Client: My target is prephenate dehydratase from Burkholderiaceae, an enzyme of phenylalanine biosynthesis, or possibly one domain of it.

Target sequence: MATIRFGTLGPSGTNHEYVTRRYIEFHGLEAEVKLFGNFDDALAAFDADEIDYLVQCAVHPDTPRVMGSNFRERFVVDTFISPSQTLAILTRKDVSKPETISLVSPATDEYADLSSYSQLIPAVSIPVAFERLMKGECDSALVYRYYFDSQPEKLRVDATIGSPDDAWIVYGRERVGAGEIVASRESVVAKQFAELQRSRR

Starting nanobody: QVQLVESGGGLVQAGGSLRLSCAASGITFFEYIMGWYRQAPGKERELVAGIIVLPGFAYYADSVKGRFTISRDNAKNTVYLQMNSLKPEDTAVYYCAAKSIDDTTYKYWGQGTQVTVSS

In silico complex, binder last:
């Protein structure tokens, strides 16, 4: 059986890989996942036929550019809803009153009340924010909750954030429609529309 | 139905090596943290090593660092514990455990495998 090739943003263990693998599992596919350091490299690999599909979170800063570039040859072929991995504010146990926090900014700035921190230290990725926390370059970090499990003797969980439901975009080379809306009338929300209309009569 | 099945335990001389295996079924492996715990007679169960399956990020109790290595094989849904330079104080029942990355506690446990290190 031929292996389907998905591309998405790395490094390994971050949300793009996690959600891409959830999507593959949801569809029961034989697939591999190739990780790229940025979407420019992912797009180059897509255009060179090195991957079959590209997966991207709708709120990623590059999404408007990726969606709009080369739109006659590269199409949105699916969209879906998935939360990402659970986030938390982790603090080193040797810090009683944290004043600095590292986080992916601005993407996660609204996920928690950060007003108690005197300084927000932007990180390019969650692993980088965690690395800074462990090196003592910040007091707290907004990172994957599961990083606590790796070092429970050195860290505490100051807040468990969870994850918002995100919209995710799948790009492919074959357009799935001819200009019509491509969506399921059997979706959960479609049924909710019908229920709401019935209740308002 | 979730099952964790340990194997590879046994009797070994001090300084020797053993490799434990834990085959998981009924879970979506990459969404999990897998761990090895051990319990000696009359003692509390303690963490030995853990691995966050998706990135493969491993962590260890201080007592085993440098001697034990945890790894996983995603194709087989299996976690391994390579135990080198074994000491009599490593004697215990070793349990495989699993939890979702979103859970705070380990929800699933194997039946355990005995490791005995003789001097």
């Amino acid at each position: 059986m031929a292996t389907i090739r998905f591309g998405t943003l790395g490094p390994s263990g971050t949300n793009h890989e996690y959600v891409t693998r959830r999507y593959i599992e949801f569809h029961g596919l034989e697939a591999e996942v190739k990780l790229f350091g940025n979407f420019d490299d992912a797009l180059a690999a897509f255009d060179a036929d090195e991957i079959d599909y590209l997966v991207q979170c709708a709120v990623h800063p590059d999404t408007p550019r990726v969606m709009g570039s080369n739109f006659r040859e590269r199409f949105v072929v699916d969209t879906f809803i998935s939360p990402s991995q659970t986030l938390a504010i982790l603090t080193r146990k040797d810090v009683s009153k944290p004043e600095t926090i590292s986080l992916v900014s601005p993407a996660t700035d609204e996920y928690a009340d950060l007003s108690s921190y005197s300084q927000l230290i932007p990180a390019v990725s969650i692993p980088v924010a965690f690395e800074r926390l462990m090196k003592g370059e910040c007091d707290s970090a907004l990172v994957y909750r599961y990083y606590f499990d790796s070092q429970p003797e050195k860290l505490r969980v100051d807040a468990t954030i969870g994850s918002p439901d995100d919209a995710w975009i799948v790009y492919g080379r074959e357009r799935v429609g001819a200009g019509e809306i491509v969506a399921s009338r059997e979706s959960v929300v479609a049924k909710q529309f019908a229920e709401l209309q019935r209740s308002r009569r | 139905q979730v099952q964790l099945v340990e194997s590879g335990g046994g009797l070994v001389q001090a300084g020797g090596s053993l490799r434990l295996s834990c085959a998981a079924s009924g879970i979506t492996f990459f969404e999990y943290i897998m761990g090895w715990y051990r319990q000696a007679p009359g003692k509390e169960r303690e963490l030995v090593a853990g691995i966050i399956v998706l990135p493969g990020f491993a962590y260890y109790a201080d007592s085993v660092k440098g001697r034990f290595t945890i790894s996983r094989d995603n194709a087989k849904n299996t976690v391994y514990l390579q135990m080198n330079s074994l000491k009599p104080e490593d004697t215990a029942v070793y349990y495989c455990a699993a939890k979702s990355i979103d859970d705070t506690t380990y929800k699933y446990w194997g039946q355990g495998t005995q490791v005995t290190v003789s001097s």

Where is the site?

Consultant: It spans the target's helix bearing Tyr18 and Arg22, a helical stretch including Tyr146 and Asp149, and nearby loops. Both chains are numbered sequentially, without an antibody scheme. All structures and binding outcomes here are computed, not measured.

Client: Trial 1 makes L54I and D102W in the binder. Leu54 in CDR2 rests against the target's Gly13, Glu17 and Tyr18, while Asp102 in CDR3 hydrogen-bonds to Thr86. What happens?

Consultant: Predicted binding is much weaker, with no reliable placement of the binder. Earlier branching at 54 or added bulk at 102 might disturb the fit. The starting design stays the best so far.

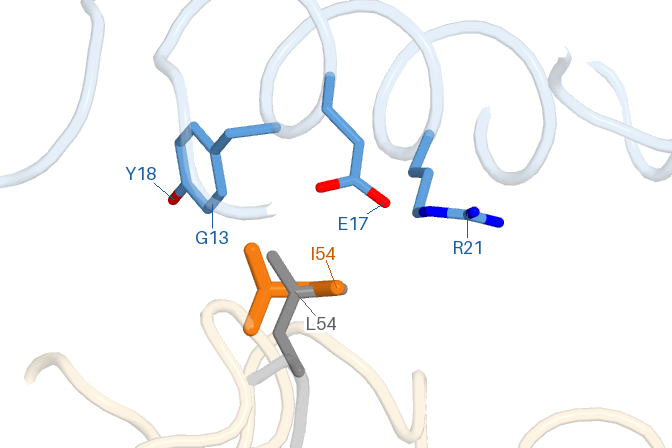
L54I beside Gly13, Glu17 and Tyr18, with the old side chain gray, the new one orange and target residues blue. Each close-up shows one of several predicted models, with close polar atoms joined by dashes; the text goes by what most predictions agree on, which may be fewer bonds.

Client: Trial 2 pairs D102W with T28V in CDR1, where threonine touches the target's Glu25. How does that compare?

Consultant: It ranks lower. Val28 still meets Glu25, and Trp102 lies against the target's Thr86 and Ser163 without the hydrogen bond. The binder's Lys65 also nears the target's Lys154, so repulsion may add to the cost.

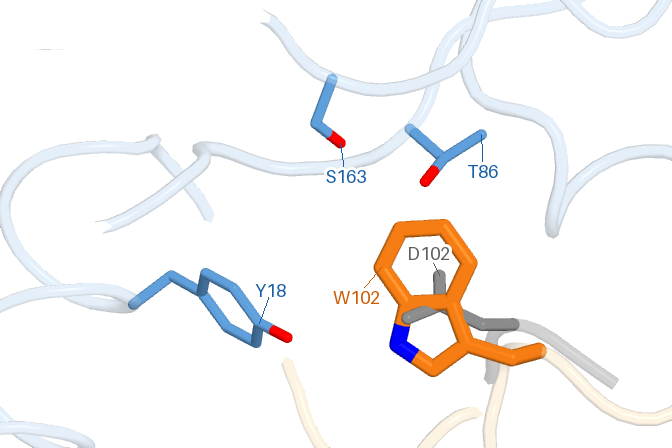
D102W with target Tyr18, Thr86 and Ser163.

Client: What about F30L and Y59F in trial 3? Phe30 in CDR1 contacts the target's Tyr18, Arg21 and Arg22; Tyr59 in CDR2 contacts Asp149 and Ser150.

Consultant: This is a far poorer predicted binder, and its position is uncertain. Leucine lacks a ring to lay against tyrosine and arginine, while phenylalanine removes a hydroxyl beside polar residues. Either could matter.

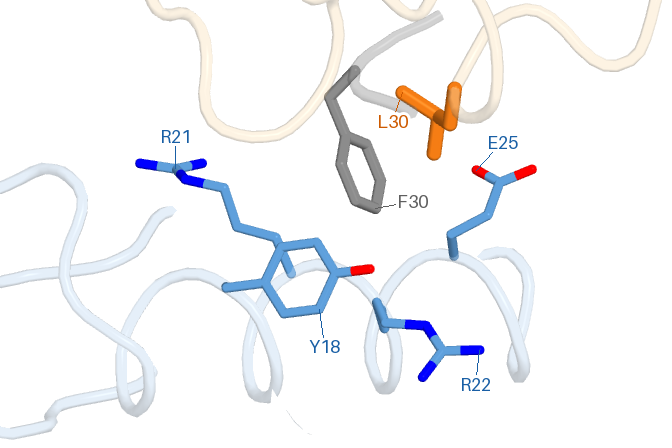
F30L with target Tyr18, Arg21, Arg22 and Glu25.

Client: Trial 4 tries F30G and L54W, changing two residues that flank the target's Tyr18. The result?

Consultant: Predicted affinity is much lower, with no trustworthy model of the complex. Glycine removes the side chain at 30, and tryptophan may be too big for the space beside the target's Gly13.

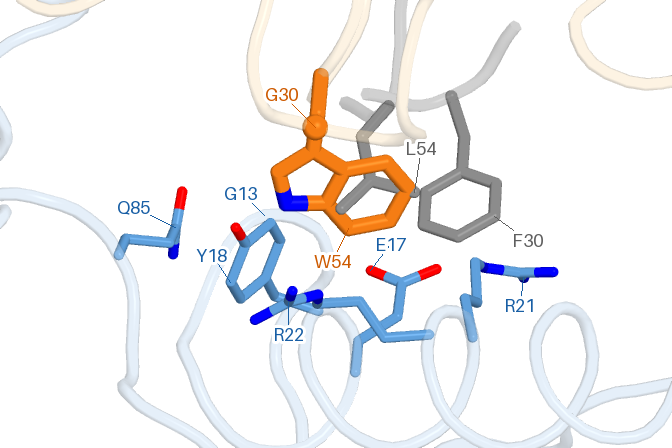
L54W and F30G with target Gly13, Tyr18, Arg21 and Arg22.

Client: Trial 5 combines Y59Q and I101V. Tyr59 borders the target's Asp149 and Ser150, and Ile101 in CDR3 sits among Tyr18, Gln85 and Tyr146. How does it fare?

Consultant: It is predicted to impair binding, and the arrangement is unresolved. Both side chains shrink, plausibly leaving less surface buried.

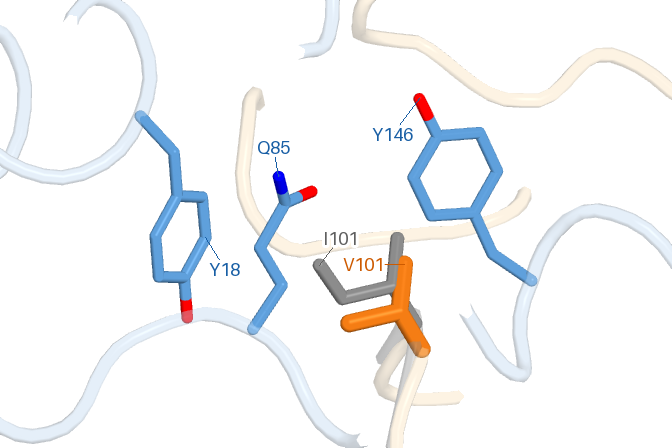
I101V with target Tyr18, Gln85 and Tyr146.

Client: And trial 6, K99Y with T104W in CDR3? Lys99 forms a salt bridge with the target's Asp149, while Thr104 only grazes Arg145.

Consultant: The variant ranks far lower and cannot be placed reliably. Tyrosine has no positive charge to offer Asp149, a likely cost, although the bulky Trp104 could also interfere.

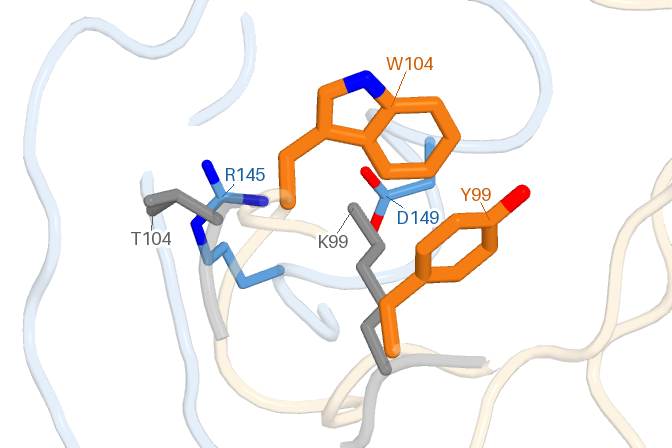
T104W and K99Y overlaid on the earlier design's pose, with target Arg145 and Asp149.

Client: Trial 7 brings E31D and I52P. Glu31 in CDR1 touches the target's Tyr18 and pairs with Arg22; Ile52 in CDR2 leans on Tyr146. What is predicted?

Consultant: Much weaker binding, without a dependable pose. Aspartate keeps the charge but may not reach Arg22, and proline could distort the start of CDR2.

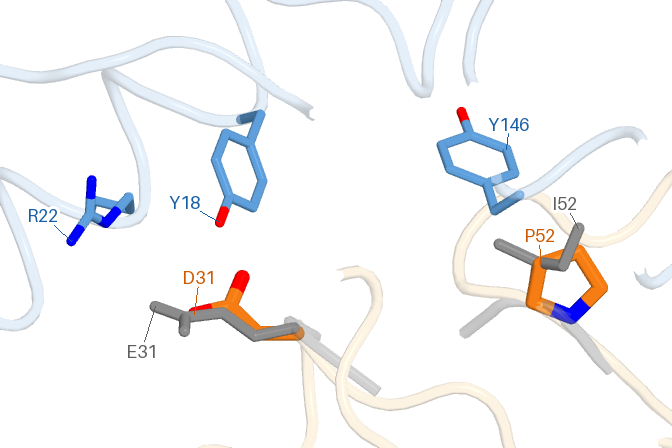
E31D and I52P overlaid on the earlier design's pose, with target Tyr18, Arg22 and Tyr146.

Client: In trial 8, I33R and F57Q replace residues touching the target's Asp149 and Ser150, respectively. What follows?

Consultant: Predicted affinity is far lower, and the geometry is uncertain. Arginine could in principle pair with Asp149, but exchanging two hydrophobic side chains for flexible polar ones may sacrifice a snug fit.

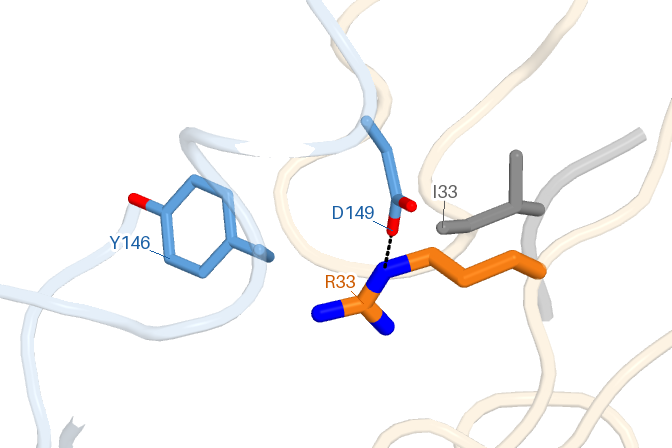
I33R with target Tyr146 and Asp149.

Client: Trial 9 uses F30I and I101P, both at residues contacting the target's Tyr18. Where does it rank?

Consultant: Lower, with no convincing placement. Isoleucine cannot reproduce a flat ring, and proline constrains the CDR3 backbone, so either might loosen the hold around Tyr18.

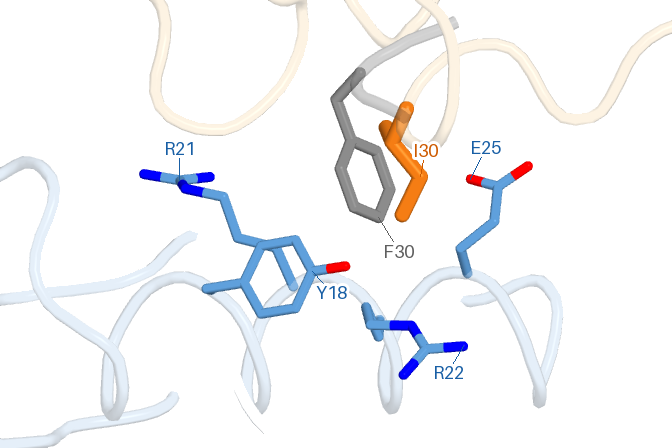
F30I with target Tyr18, Arg21, Arg22 and Glu25.

Client: Trial 10 joins L54R to D102W, replacing the leucine near the target's Glu17 and the aspartate bonded to Thr86. How does it do?

Consultant: It is a much poorer predicted binder. No reliable pose emerges to show arginine pairing with Glu17, and its length and charge may suit this spot badly.

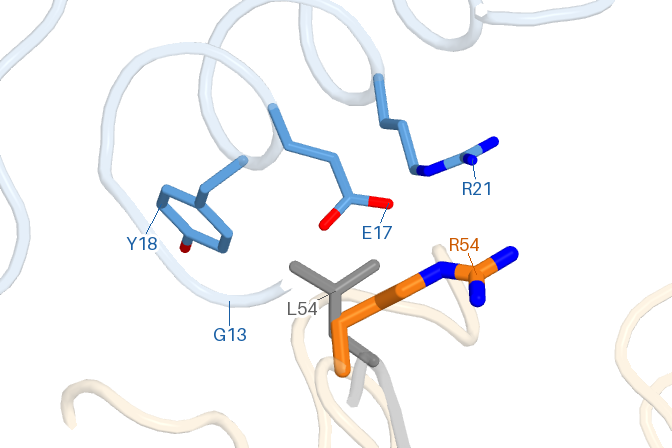
L54R with target Gly13, Glu17, Tyr18 and Arg21.

Client: What of T28I and I52L in trial 11? The original residues meet the target's Glu25 and Tyr146, respectively.

Consultant: The pair is predicted to impair binding greatly, leaving the binder's position unclear. Leucine matches isoleucine in size but branches differently, which may matter beside Tyr146; Ile28 could contribute too.

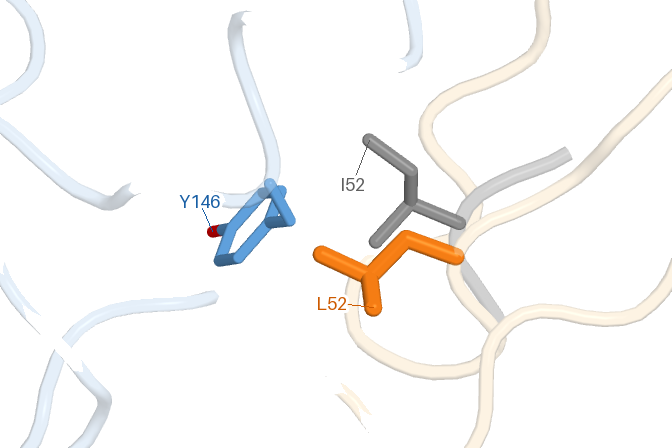
I52L with target Tyr146.

Client: Trial 12 takes F30L with Y59L, replacing the rings beside the target's Tyr18 and Asp149. The outcome?

Consultant: Predicted binding is far weaker, and the complex is poorly defined. As in trial 3, both positions change, so their effects cannot be separated. The starting design remains the best so far.

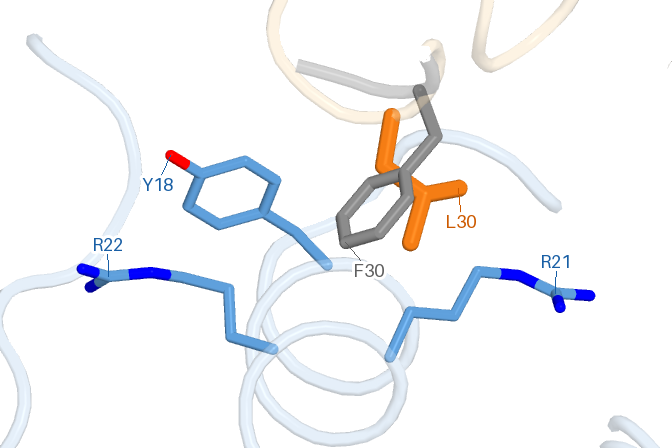
F30L overlaid on the earlier design's pose, with target Tyr18, Arg21 and Arg22.

Client: Trial 13 couples P55G with D102W. Pro55 in CDR2 rests on the target's Gly13, and Asp102 has its hydrogen bond to Thr86. What happens?

Consultant: Predicted binding is stronger, making this the best design so far, and both substitutions carry forward. Trp102 hydrogen-bonds to the target's Tyr18 and lies against that residue, Pro83 and Thr86. Gly55 just brushes the target's Ser12 and Gly13. The binder's Glu31 gains a hydrogen bond to Tyr18 and its Phe57 reaches the target's Tyr147, while its Ile33 leaves Asp149.

Earlier variants with D102W all ranked lower, so glycine may free CDR2 and let the binder settle around the larger ring. Neither substitution appears alone, however.

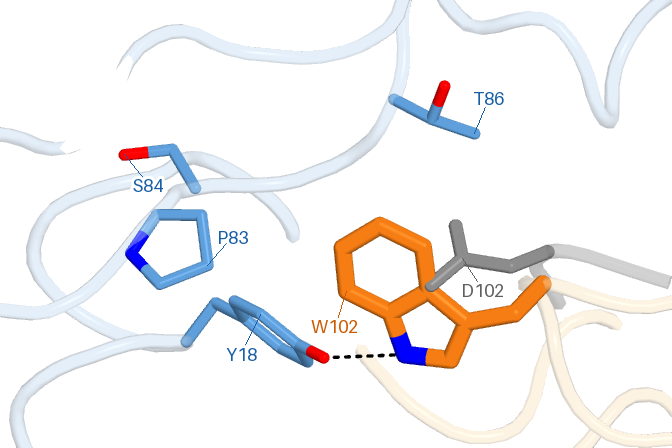
D102W with target Tyr18, Pro83, Ser84 and Thr86.

Client: On that design, trial 14 makes I52L and T104D. Ile52 contacts the target's Tyr146, and Thr104 skims Arg145. How does it compare?

Consultant: It ranks much lower. Leu52 touches the target's Tyr18 as well as Tyr146, and Asp104 meets Thr86, with no salt bridge to Arg145. The binder's Glu31 loses its hold on Tyr18, its Leu54 leaves Gly13, and its Asp62 approaches the target's like-charged Glu153. The interface seems to shift, losing more than it gains.

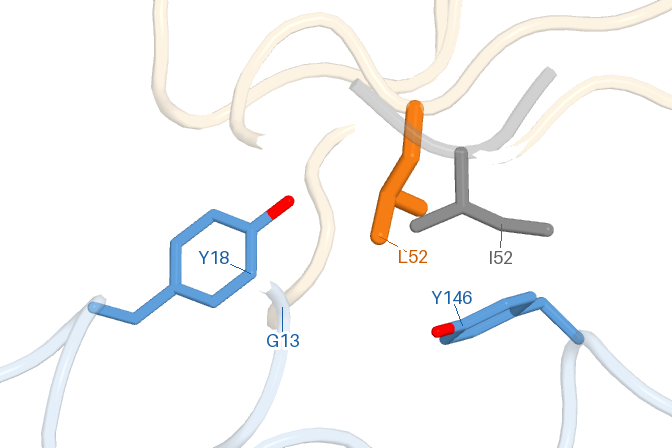
I52L with target Gly13, Tyr18 and Tyr146.

Client: Trial 15 pairs I52L, beside the target's Tyr146, with W102N, where tryptophan engages Tyr18, Pro83 and Thr86. What then?

Consultant: Predicted affinity is far lower, with no credible pose. Asparagine can hydrogen-bond but covers little surface. I52L has now accompanied large drops with three different partners, so it is suspect too.

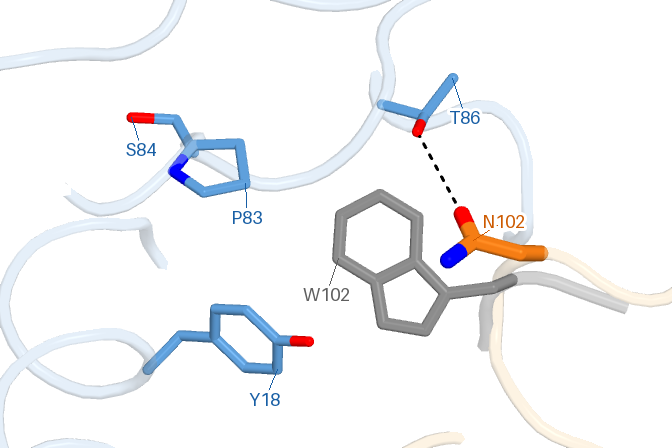
W102N with target Tyr18, Pro83, Ser84 and Thr86.

Client: Trial 16 combines T28V and L54I. Thr28 touches the target's Glu25, and Leu54 lies along Gly13, Glu17 and Tyr18. The result?

Consultant: This is a better predicted binder, and becomes the best design so far with both substitutions kept. Val28 and Ile54 retain those partners, and the binder's Trp102 adds contact with the target's Ser163. The contacts explain little of the gain. Each substitution appeared earlier in a lower-ranked variant that still had Pro55, so context probably matters.

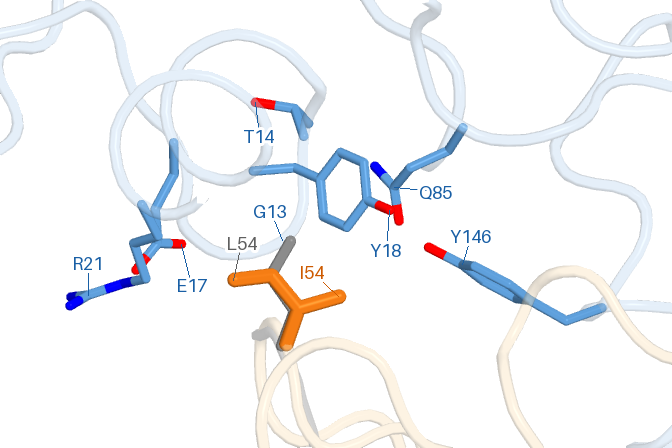
L54I with target Gly13, Glu17, Tyr18 and Arg21.

Client: Trial 17 introduces F30H and I101Y. Phe30 now spans the target's Tyr18, Arg21, Arg22 and Glu25; Ile101 contacts Tyr18, Gln85 and Tyr146. How does it fare?

Consultant: Predicted binding is much weaker, and the placement is unreliable. Histidine is smaller and more polar than phenylalanine, while tyrosine may overfill the space at 101.

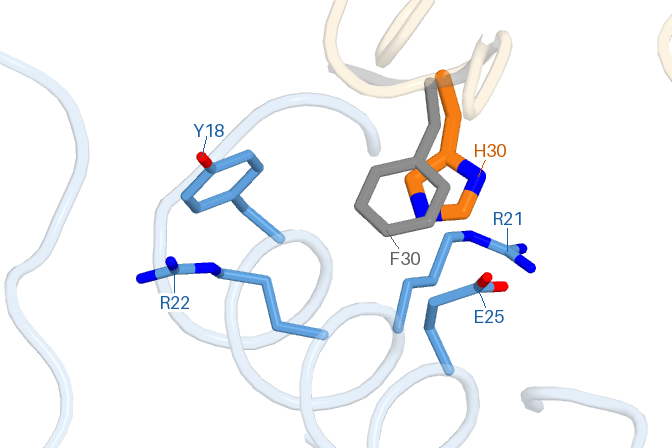
F30H overlaid on the earlier design's pose, with target Tyr18, Arg21, Arg22 and Glu25.

Client: Trial 18 makes I52F and W102Y. Ile52 touches the target's Tyr146 and Tyr147; Trp102 bonds to Tyr18 and contacts Pro83 and Ser163. What is the effect?

Consultant: It is predicted to impair binding. Phe52 keeps both tyrosines and Tyr102 keeps the hydrogen bond, but tryptophan's broader packing disappears. Although the binder's Ile33 regains Asp149, its Glu31 loses the bond to Tyr18 and its Phe57 leaves Tyr147 and Ser150. A smaller ring at 102, crowding at 52, or both may be responsible.

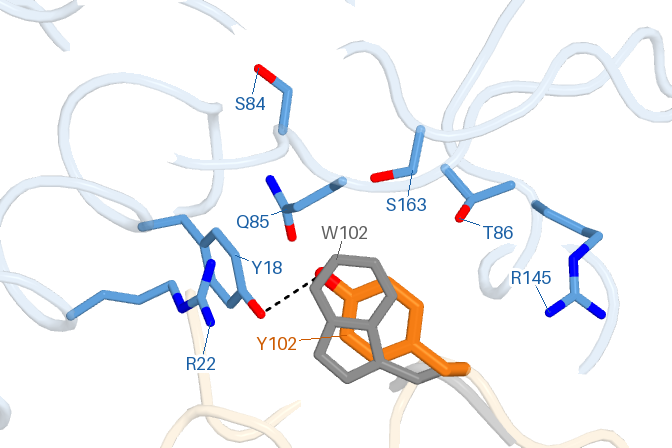
W102Y with target Tyr18, Gln85, Thr86 and Ser163.

Client: Which design is best overall?

Consultant: The one from trial 16, carrying T28V, L54I, P55G and D102W. It ranks far higher than the start, and its interface is confidently predicted.

Final sequence: QVQLVESGGGLVQAGGSLRLSCAASGIVFFEYIMGWYRQAPGKERELVAGIIVIGGFAYYADSVKGRFTISRDNAKNTVYLQMNSLKPEDTAVYYCAAKSIWDTTYKYWGQGTQVTVSS

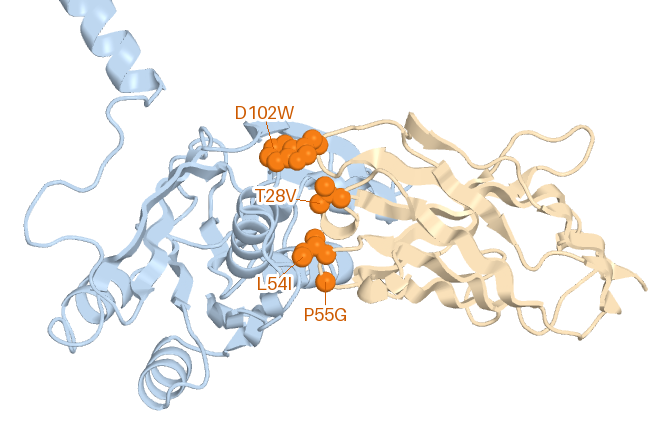
The final complex, with the target pale blue, the binder pale orange and side chains differing from the start as orange spheres.

Client: So what does this target want from a binder?

Consultant: The predictions favor surrounding the target's Tyr18. The binder does so with an aromatic Phe30, compact hydrophobic isoleucines at 54 and 101, and a broad, hydrogen-bonding Trp102, accompanied by Gly55. Its Glu31 bonds to Tyr18 and pairs with the target's Arg22, while Val28 meets Glu25 at the edge.

Across the site, they favor the binder's Ile33, Ile52, Phe57 and Tyr59 against the target's stretch from Tyr146 to Ser150, with a positive Lys99 opposite Asp149.

They disfavor replacing Phe30 or Ile52, shrinking Trp102, putting large side chains at 54, disturbing either salt bridge, and bringing like charges together. Because substitutions came in pairs, these preferences are inferences, and they apply most safely to the combination as a whole.